The target was a GIY-YIG domain-containing protein from a viral metagenome.

Target sequence: MVYVVYLLKNKNKSYIGMTNDFWRRWRQHNGWIRGGAKYTTRNTSDELWMPLLIIDNFKTKKEAMQCEWKLKRKKGYMKRVEWAYTLLTSHDRWTQKSPIIKSQKLQVYVTDDYKHIFQNIDTRELYY

Starting minibinder sequence: MTEVLKRRLEIDVELIKSGLTEEKARRAVKELRDYVRENKEEVGSAENFKAFIMAVAEEGTKIVKKKSKKVRKAFRLLLKLLNEIWEEFWEGE

Backbone model:
Amino acid sequence: MVYVVYLLKNKNKSYIGMTNDFWRRWRQHNGWIRGGAKYTTRNTSDELWMPLLIIDNFKTKKEAMQCEWKLKRKKGYMKRVEWAYTLLTSHDRWTQKSPIIKSQKLQVYVTDDYKHIFQNIDTRELYY
Amino acid sequence: MTEVLKRRLEIDVELIKSGLTEEKARRAVKELRDYVRENKEEVGSAENFKAFIMAVAEEGTKIVKKKSKKVRKAFRLLLKLLNEIWEEFWEGE
């Protein structure tokens, strides 16, 4: 079973989560089906929660949770995007007990607007 | 995304730009649902339709930021109804 860690944006608000089924989770966050987080469903307003970044290919839930926790250390969508880049390029591990990040063979998806931040990392287009 | 869905994306984007209403959203989706029912293979796979919905969401979000609350609410309805098409024809595949 493979997990993703994702960063959503709605106006100036952001949300970091993890899941093994992003399609279902994204729909939950936007209130189209049940089970969304209280924060995202209460703050859907008339705009949507849209992904900016997805880090894919976590082989265990624990590894994804470690990444999720580390990303949550910064606040704000821009700071979190930049933090994700820093962690992926300049840190060995998410936490002291995590496996080496590069050994996890993670795949990064990012929107065009923020692709320029991800120099020296193989990224794929998140949309289309 | 298939050519059918690429053309549909352009249509939906123009509908949003021109001032989407809930009635227009329902009518547009009804037409698409009927088309999918008769032409599922031409429309594509579950993954093709997911990509289409996310593209409508991305493009529409950029547009509705400068529109009235009424238009933004209709846009959310459009996406909900597109999700229902995906559920009807592709859920479980």

All structures were computer models, and the effects on binding were predicted from them rather than measured.

In the first round, I53L+E87L produced looser predicted binding than the starting design, which remained the template, the best design so far. The binder's Leu53, in helix 3, lay against target Trp23 and Trp26 as isoleucine had, while its Leu87, in helix 4, gave up a salt bridge to target Arg27. Either the altered branching or the missing charge could have been responsible.

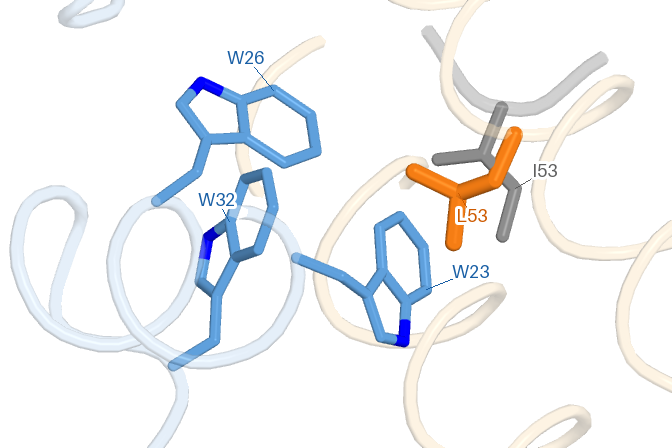
I53L is shown with the old side chain in gray, the new one in orange, and target Trp23, Trp26 and Trp32 in blue. The close-ups each come from a single predicted structure, whose polar contacts are dashed; the text goes by what most predictions agree on, which may be fewer bonds.

K65D+K80R seemed to leave predicted affinity intact and was not kept. Reversing the charge at binder position 65, in helix 3, only exchanged one like-charged target neighbor, Lys9, for another, Glu47. In helix 4, binder Arg80 rested on target Trp32 much as lysine had.

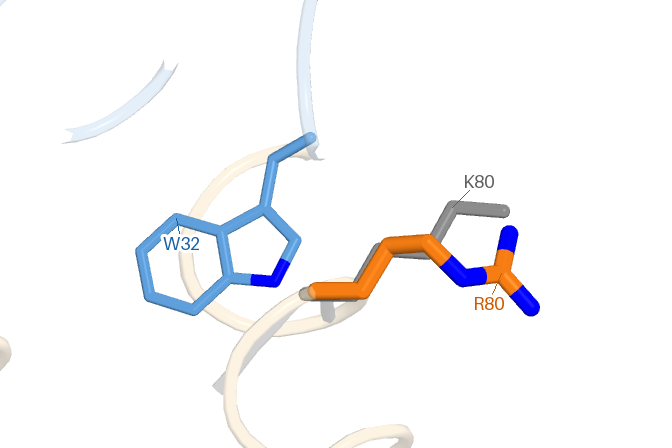
K80R is shown beside target Trp32.

The next round tried T61K, and the prediction was reduced binding. The binder's Thr61, in helix 3, had only grazed target Leu48 and Met50, whereas lysine settled against Met50. Placing a charge beside these hydrophobic side chains may have cost more than the added contact returned.

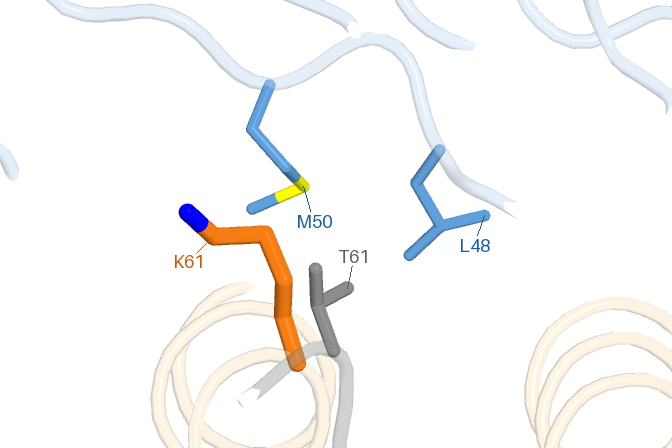
T61K is shown with target Leu48 and Met50.

Per the model, binding after M54F moved upward, and this variant became the template. In helix 3, the binder's methionine had touched target Trp26, Pro51 and Tyr127. Phenylalanine kept the first two and reached target Met50 and Tyr128 in place of Tyr127. A broad, rigid ring probably filled this aromatic, hydrophobic patch better than a flexible chain.

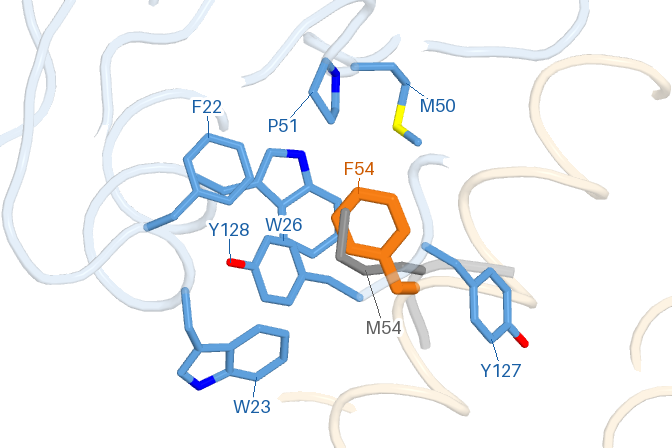
M54F is shown among target Trp26, Met50, Pro51, Tyr127 and Tyr128.

With N83Y+W86F introduced in helix 4, computed affinity fell sharply. Binder Tyr83 preserved asparagine's hydrogen bond to target Arg27 and added packing against that residue and target Trp23. Binder Phe86 met only Trp23, where tryptophan had covered both. The smaller ring at 86 or the extra bulk at 83 may have hurt, but the pair could not be separated.

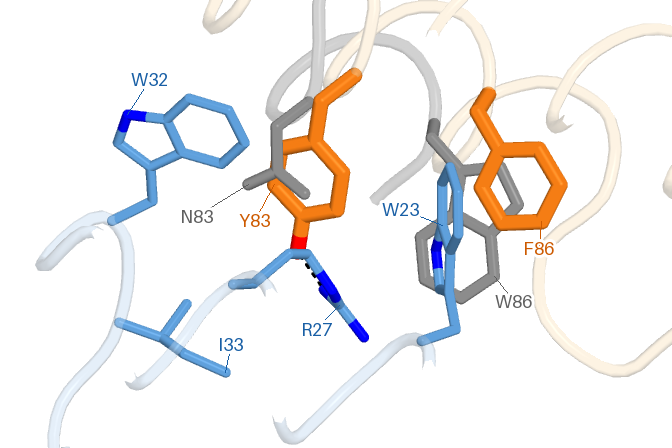
N83Y+W86F is shown with target Trp23, Arg27, Trp32 and Ile33.

As a variant of the template, E58Y+E87K was predicted to bind about equally well, and it was set aside. In helix 3, binder Glu58 had barely reached target Met50. Tyrosine leaned on target Tyr127, and binder Glu59 gained a hydrogen bond to target Tyr128. Meanwhile, binder Lys87 forfeited the salt bridge to target Arg27. Gains and losses may have cancelled, or all may have been small.

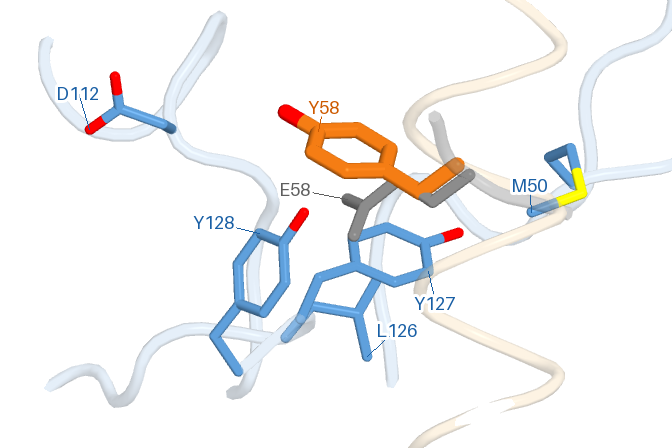
E58Y is shown near target Met50, Leu126, Tyr127 and Tyr128.

W86Y alone produced modelled binding equivalent to the template's, so the template stood. Like tryptophan, the binder's tyrosine spanned target Trp23 and Arg27, suggesting that a single ring sufficed if it reached both.

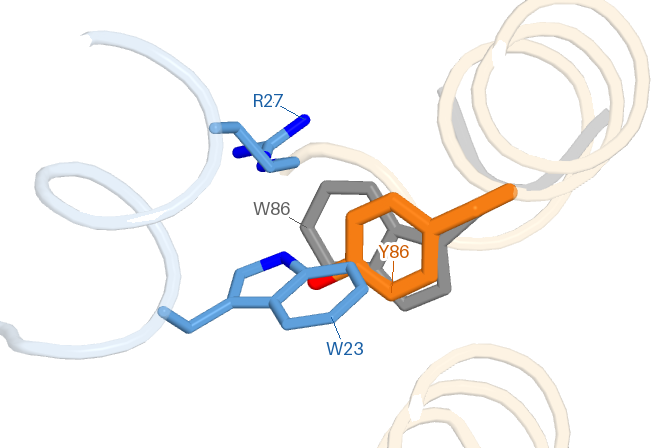
W86Y is shown with target Trp23 and Arg27.

K69N+W86M seemed to diminish predicted affinity. Binder position 69, in helix 4, made only glancing contact with target Asp46 before and after. Binder Met86 lost target Arg27 and scarcely met target Trp23, making the missing ring the likelier cause, although neither edit was tried alone.

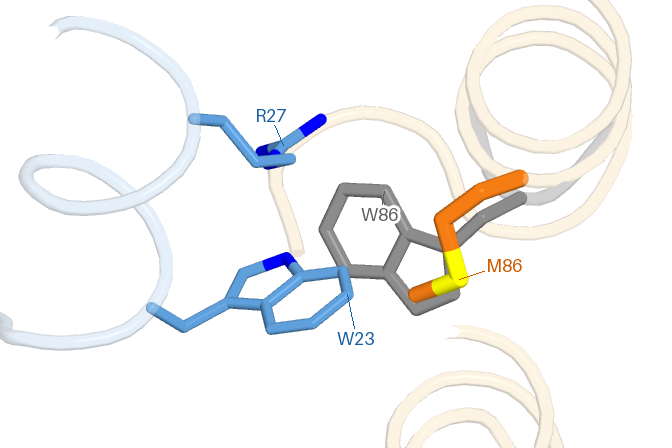
W86M is shown with target Trp23 and Arg27.

Another round examined K50M+A55F in helix 3, and the predicted call was reduced binding. Binder Met50 added target Arg27 to lysine's contact with target Trp23, and binder Phe55 lay on target Tyr127 where alanine had only brushed target Tyr128. However, binder Ile53 parted from Trp23, and binder Arg76 lost its hydrogen bond to the backbone of target Glu47. The new contacts may have come at the expense of better ones.

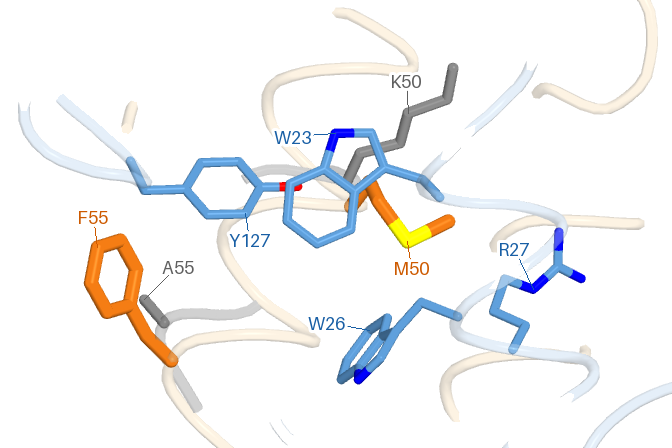
K50M+A55F is shown with target Trp23, Trp26, Arg27 and Tyr127.

Per the model, binding after I53T+A57T moved steeply downward. Binder Thr53 held on to target Trp23 but lost target Trp26, while binder Thr57, one turn along helix 3, retained alanine's contacts with target Trp26 and Met50. Both edits put hydroxyl groups against a hydrophobic surface, where shedding water was probably poorly repaid.

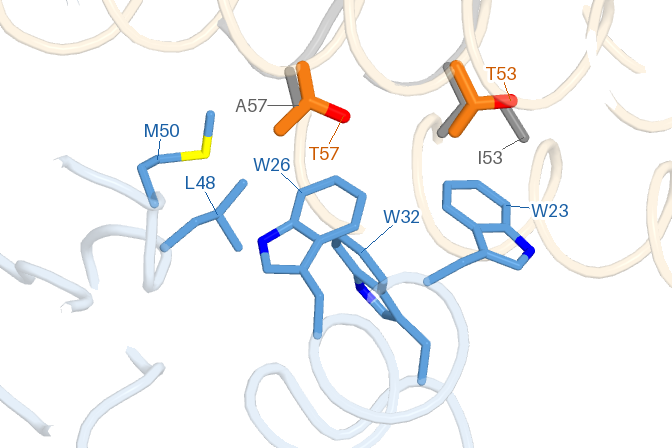
I53T+A57T is shown among target Trp23, Trp26, Trp32, Leu48 and Met50.

With E58R+W86Y introduced, predicted affinity rose, and both edits entered the template. Since W86Y alone had been neutral on the same template, the gain pointed to binder Arg58, by itself or together with the tyrosine. The contacts did not explain it: arginine only skimmed target Met50, as glutamate had, and binder Tyr86 again covered target Trp23 and Arg27.

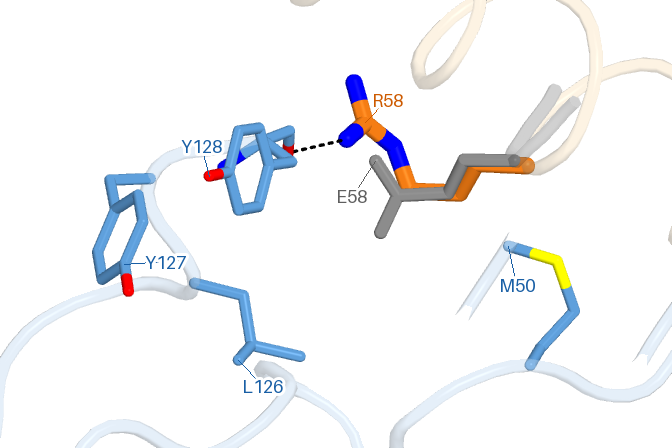
E58R is shown near target Met50, Leu126, Tyr127 and Tyr128.

As a variant of this template, F54M+E87Y was a far weaker binder in the prediction. The binder's restored Met54 touched target Trp23 and Tyr128 but let go of target Trp26, Met50 and Pro51. Binder Tyr87 lost the salt bridge to target Arg27 and found no stable partner. The result fitted the earlier preference for phenylalanine at 54, though both edits may have contributed.

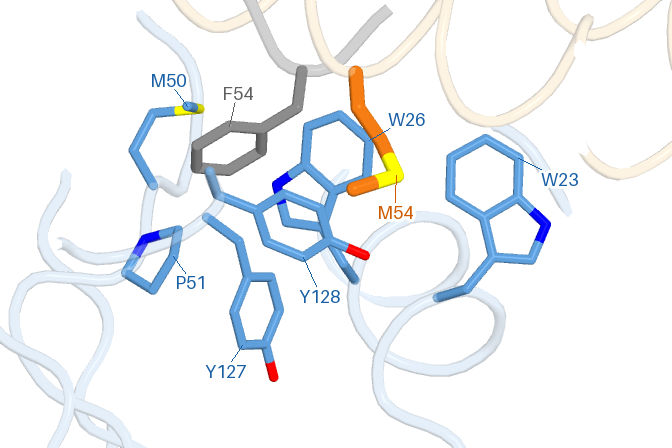
F54M is shown among target Trp23, Trp26, Met50, Pro51 and Tyr128.

K65R produced about the same computed binding as the template and was not adopted. Binder Arg65 formed a salt bridge with target Glu47 but, like lysine, stayed near the positive target Lys9. Binder Arg72 also lost its salt bridge to target Asp46, so one ion pair may simply have replaced another.

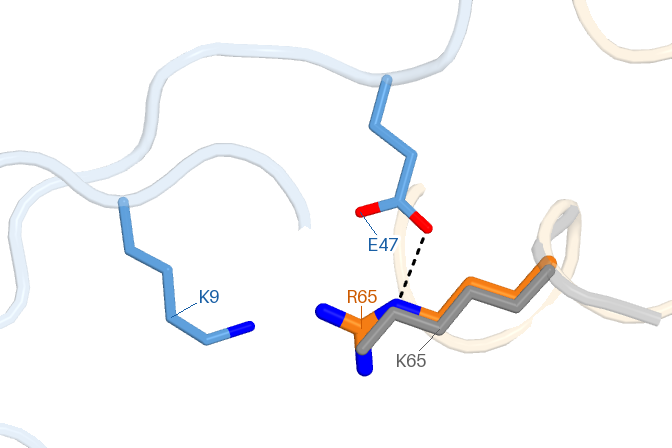
K65R is shown with target Lys9 and Glu47.

K80F+E87D appeared to leave modelled affinity where it was, and the template was unchanged. Binder Phe80 sat on target Trp32 as lysine had, and binder Asp87 maintained the salt bridge to target Arg27 despite its shorter reach. Neither position seemed sensitive to these changes of shape.

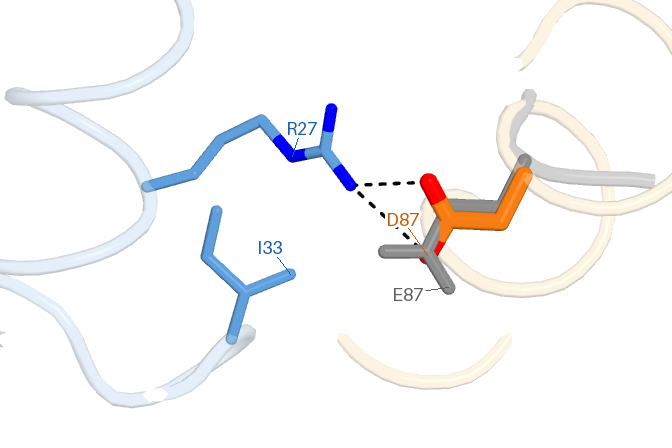
E87D is shown with target Arg27 and Ile33.

The following round looked at K50R+Y86Q, which was predicted to reduce binding. Binder Lys50 had touched target Trp23 and Tyr128 in this template, and arginine kept only Trp23. Binder Gln86 lost target Arg27 and hardly reached Trp23. This echoed methionine at 86, although the edit at 50 could have shared the blame.

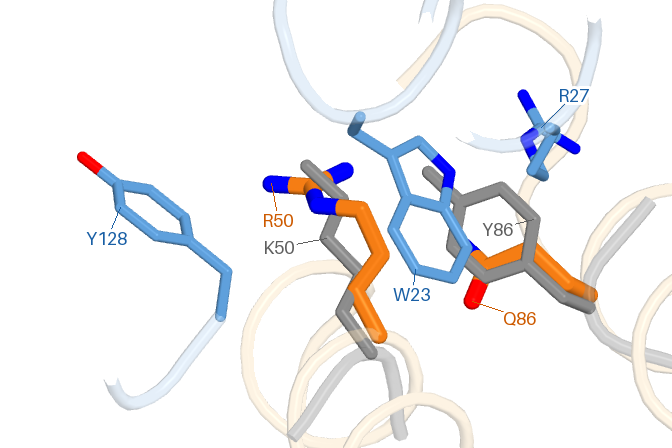
K50R+Y86Q is shown with target Trp23, Arg27 and Tyr128.

Per the model, binding after N83V+E91K moved neither up nor down, and the edits were dropped. Binder Val83 traded a hydrogen bond to target Arg27 for packing against that residue and target Trp32. In a binder loop, Lys91 lost the salt bridge that glutamate had made to the same arginine. Those polar contacts were apparently either minor or replaceable.

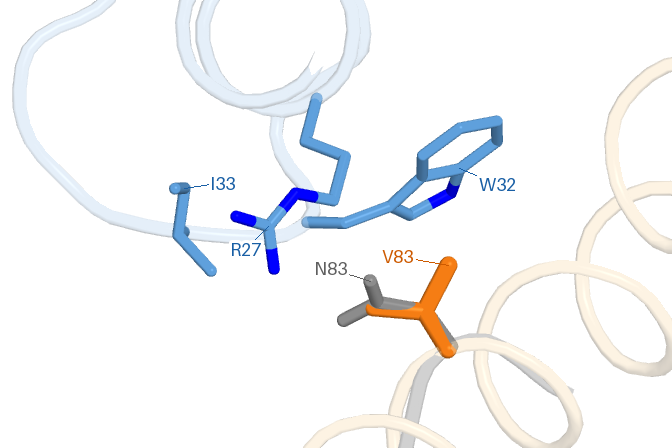
N83V is shown with target Arg27, Trp32 and Ile33.

With R76K+L79A introduced in helix 4, expected affinity rose, and the variant became the template. Binder Arg76 had hydrogen-bonded to the target backbone at Asn30 and Glu47. Lysine bonded to the backbone of target Ser45 instead and lay along the target loop from Asp46 to Leu48. Binder Ala79 kept leucine's contact with target Trp32 but released Leu48. Elsewhere, binder Thr61 settled onto target Met50, and binder Tyr86 gained a hydrogen bond to target Trp23. Smaller side chains may have let the helices seat better, but neither edit could be credited alone.

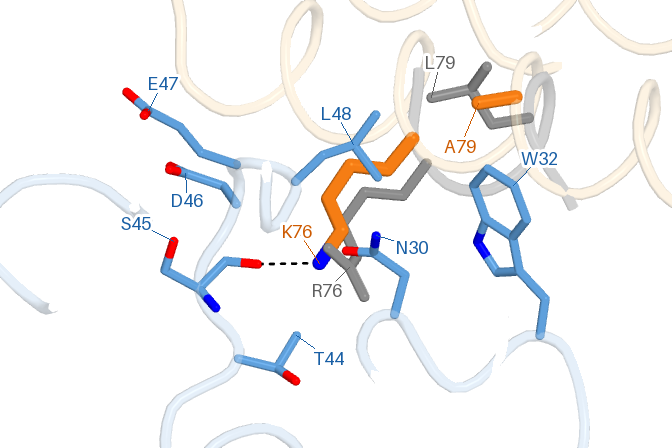
R76K+L79A is shown with target Asn30, Trp32 and Thr44 through Leu48.

That design was the best overall. It carried M54F+E58R+R76K+L79A+W86Y, had a confidently modelled interface, and was predicted to bind far better than the start.

Final sequence: MTEVLKRRLEIDVELIKSGLTEEKARRAVKELRDYVRENKEEVGSAENFKAFIFAVAREGTKIVKKKSKKVRKAFKLLAKLLNEIYEEFWEGE

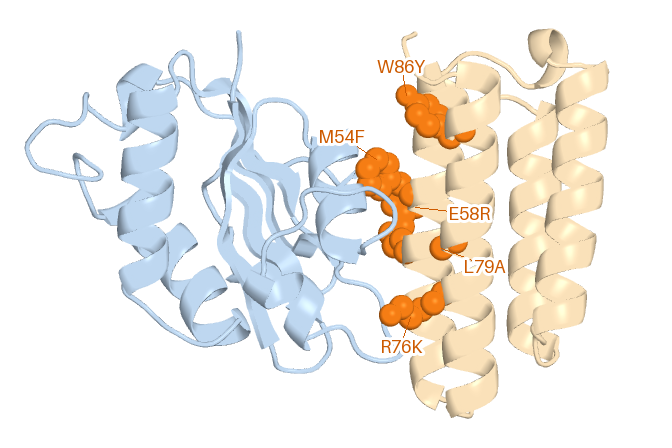
The final complex is shown with the target in pale blue, the binder in pale orange, and side chains that differ from the start as orange spheres.

The predictions favored a hydrophobic face on binder helix 3 against target Trp23, Trp26, Met50 and Tyr128. Binder Ile53, Phe54 and Ala57 supplied it, with the clearest evidence for the ring at 54. Arginine was favored at binder position 58, and in the final model it hydrogen-bonded to the backbone of target Leu126. On binder helix 4, the predictions favored tryptophan or tyrosine at 86, spanning target Trp23 and Arg27, and the pairing of Lys76 with Ala79 against the target's Ser45 to Leu48 loop and Trp32. Binder positions 65 and 80 tolerated varied side chains, and an added salt bridge was no guarantee of a predicted gain.

In the binder, the predictions argued against lysine at 61. On the less certain evidence of paired edits, they also argued against threonines at 53 and 57, methionine at 50 together with phenylalanine at 55, and side chains at 86 that failed to cover both Trp23 and Arg27 of the target.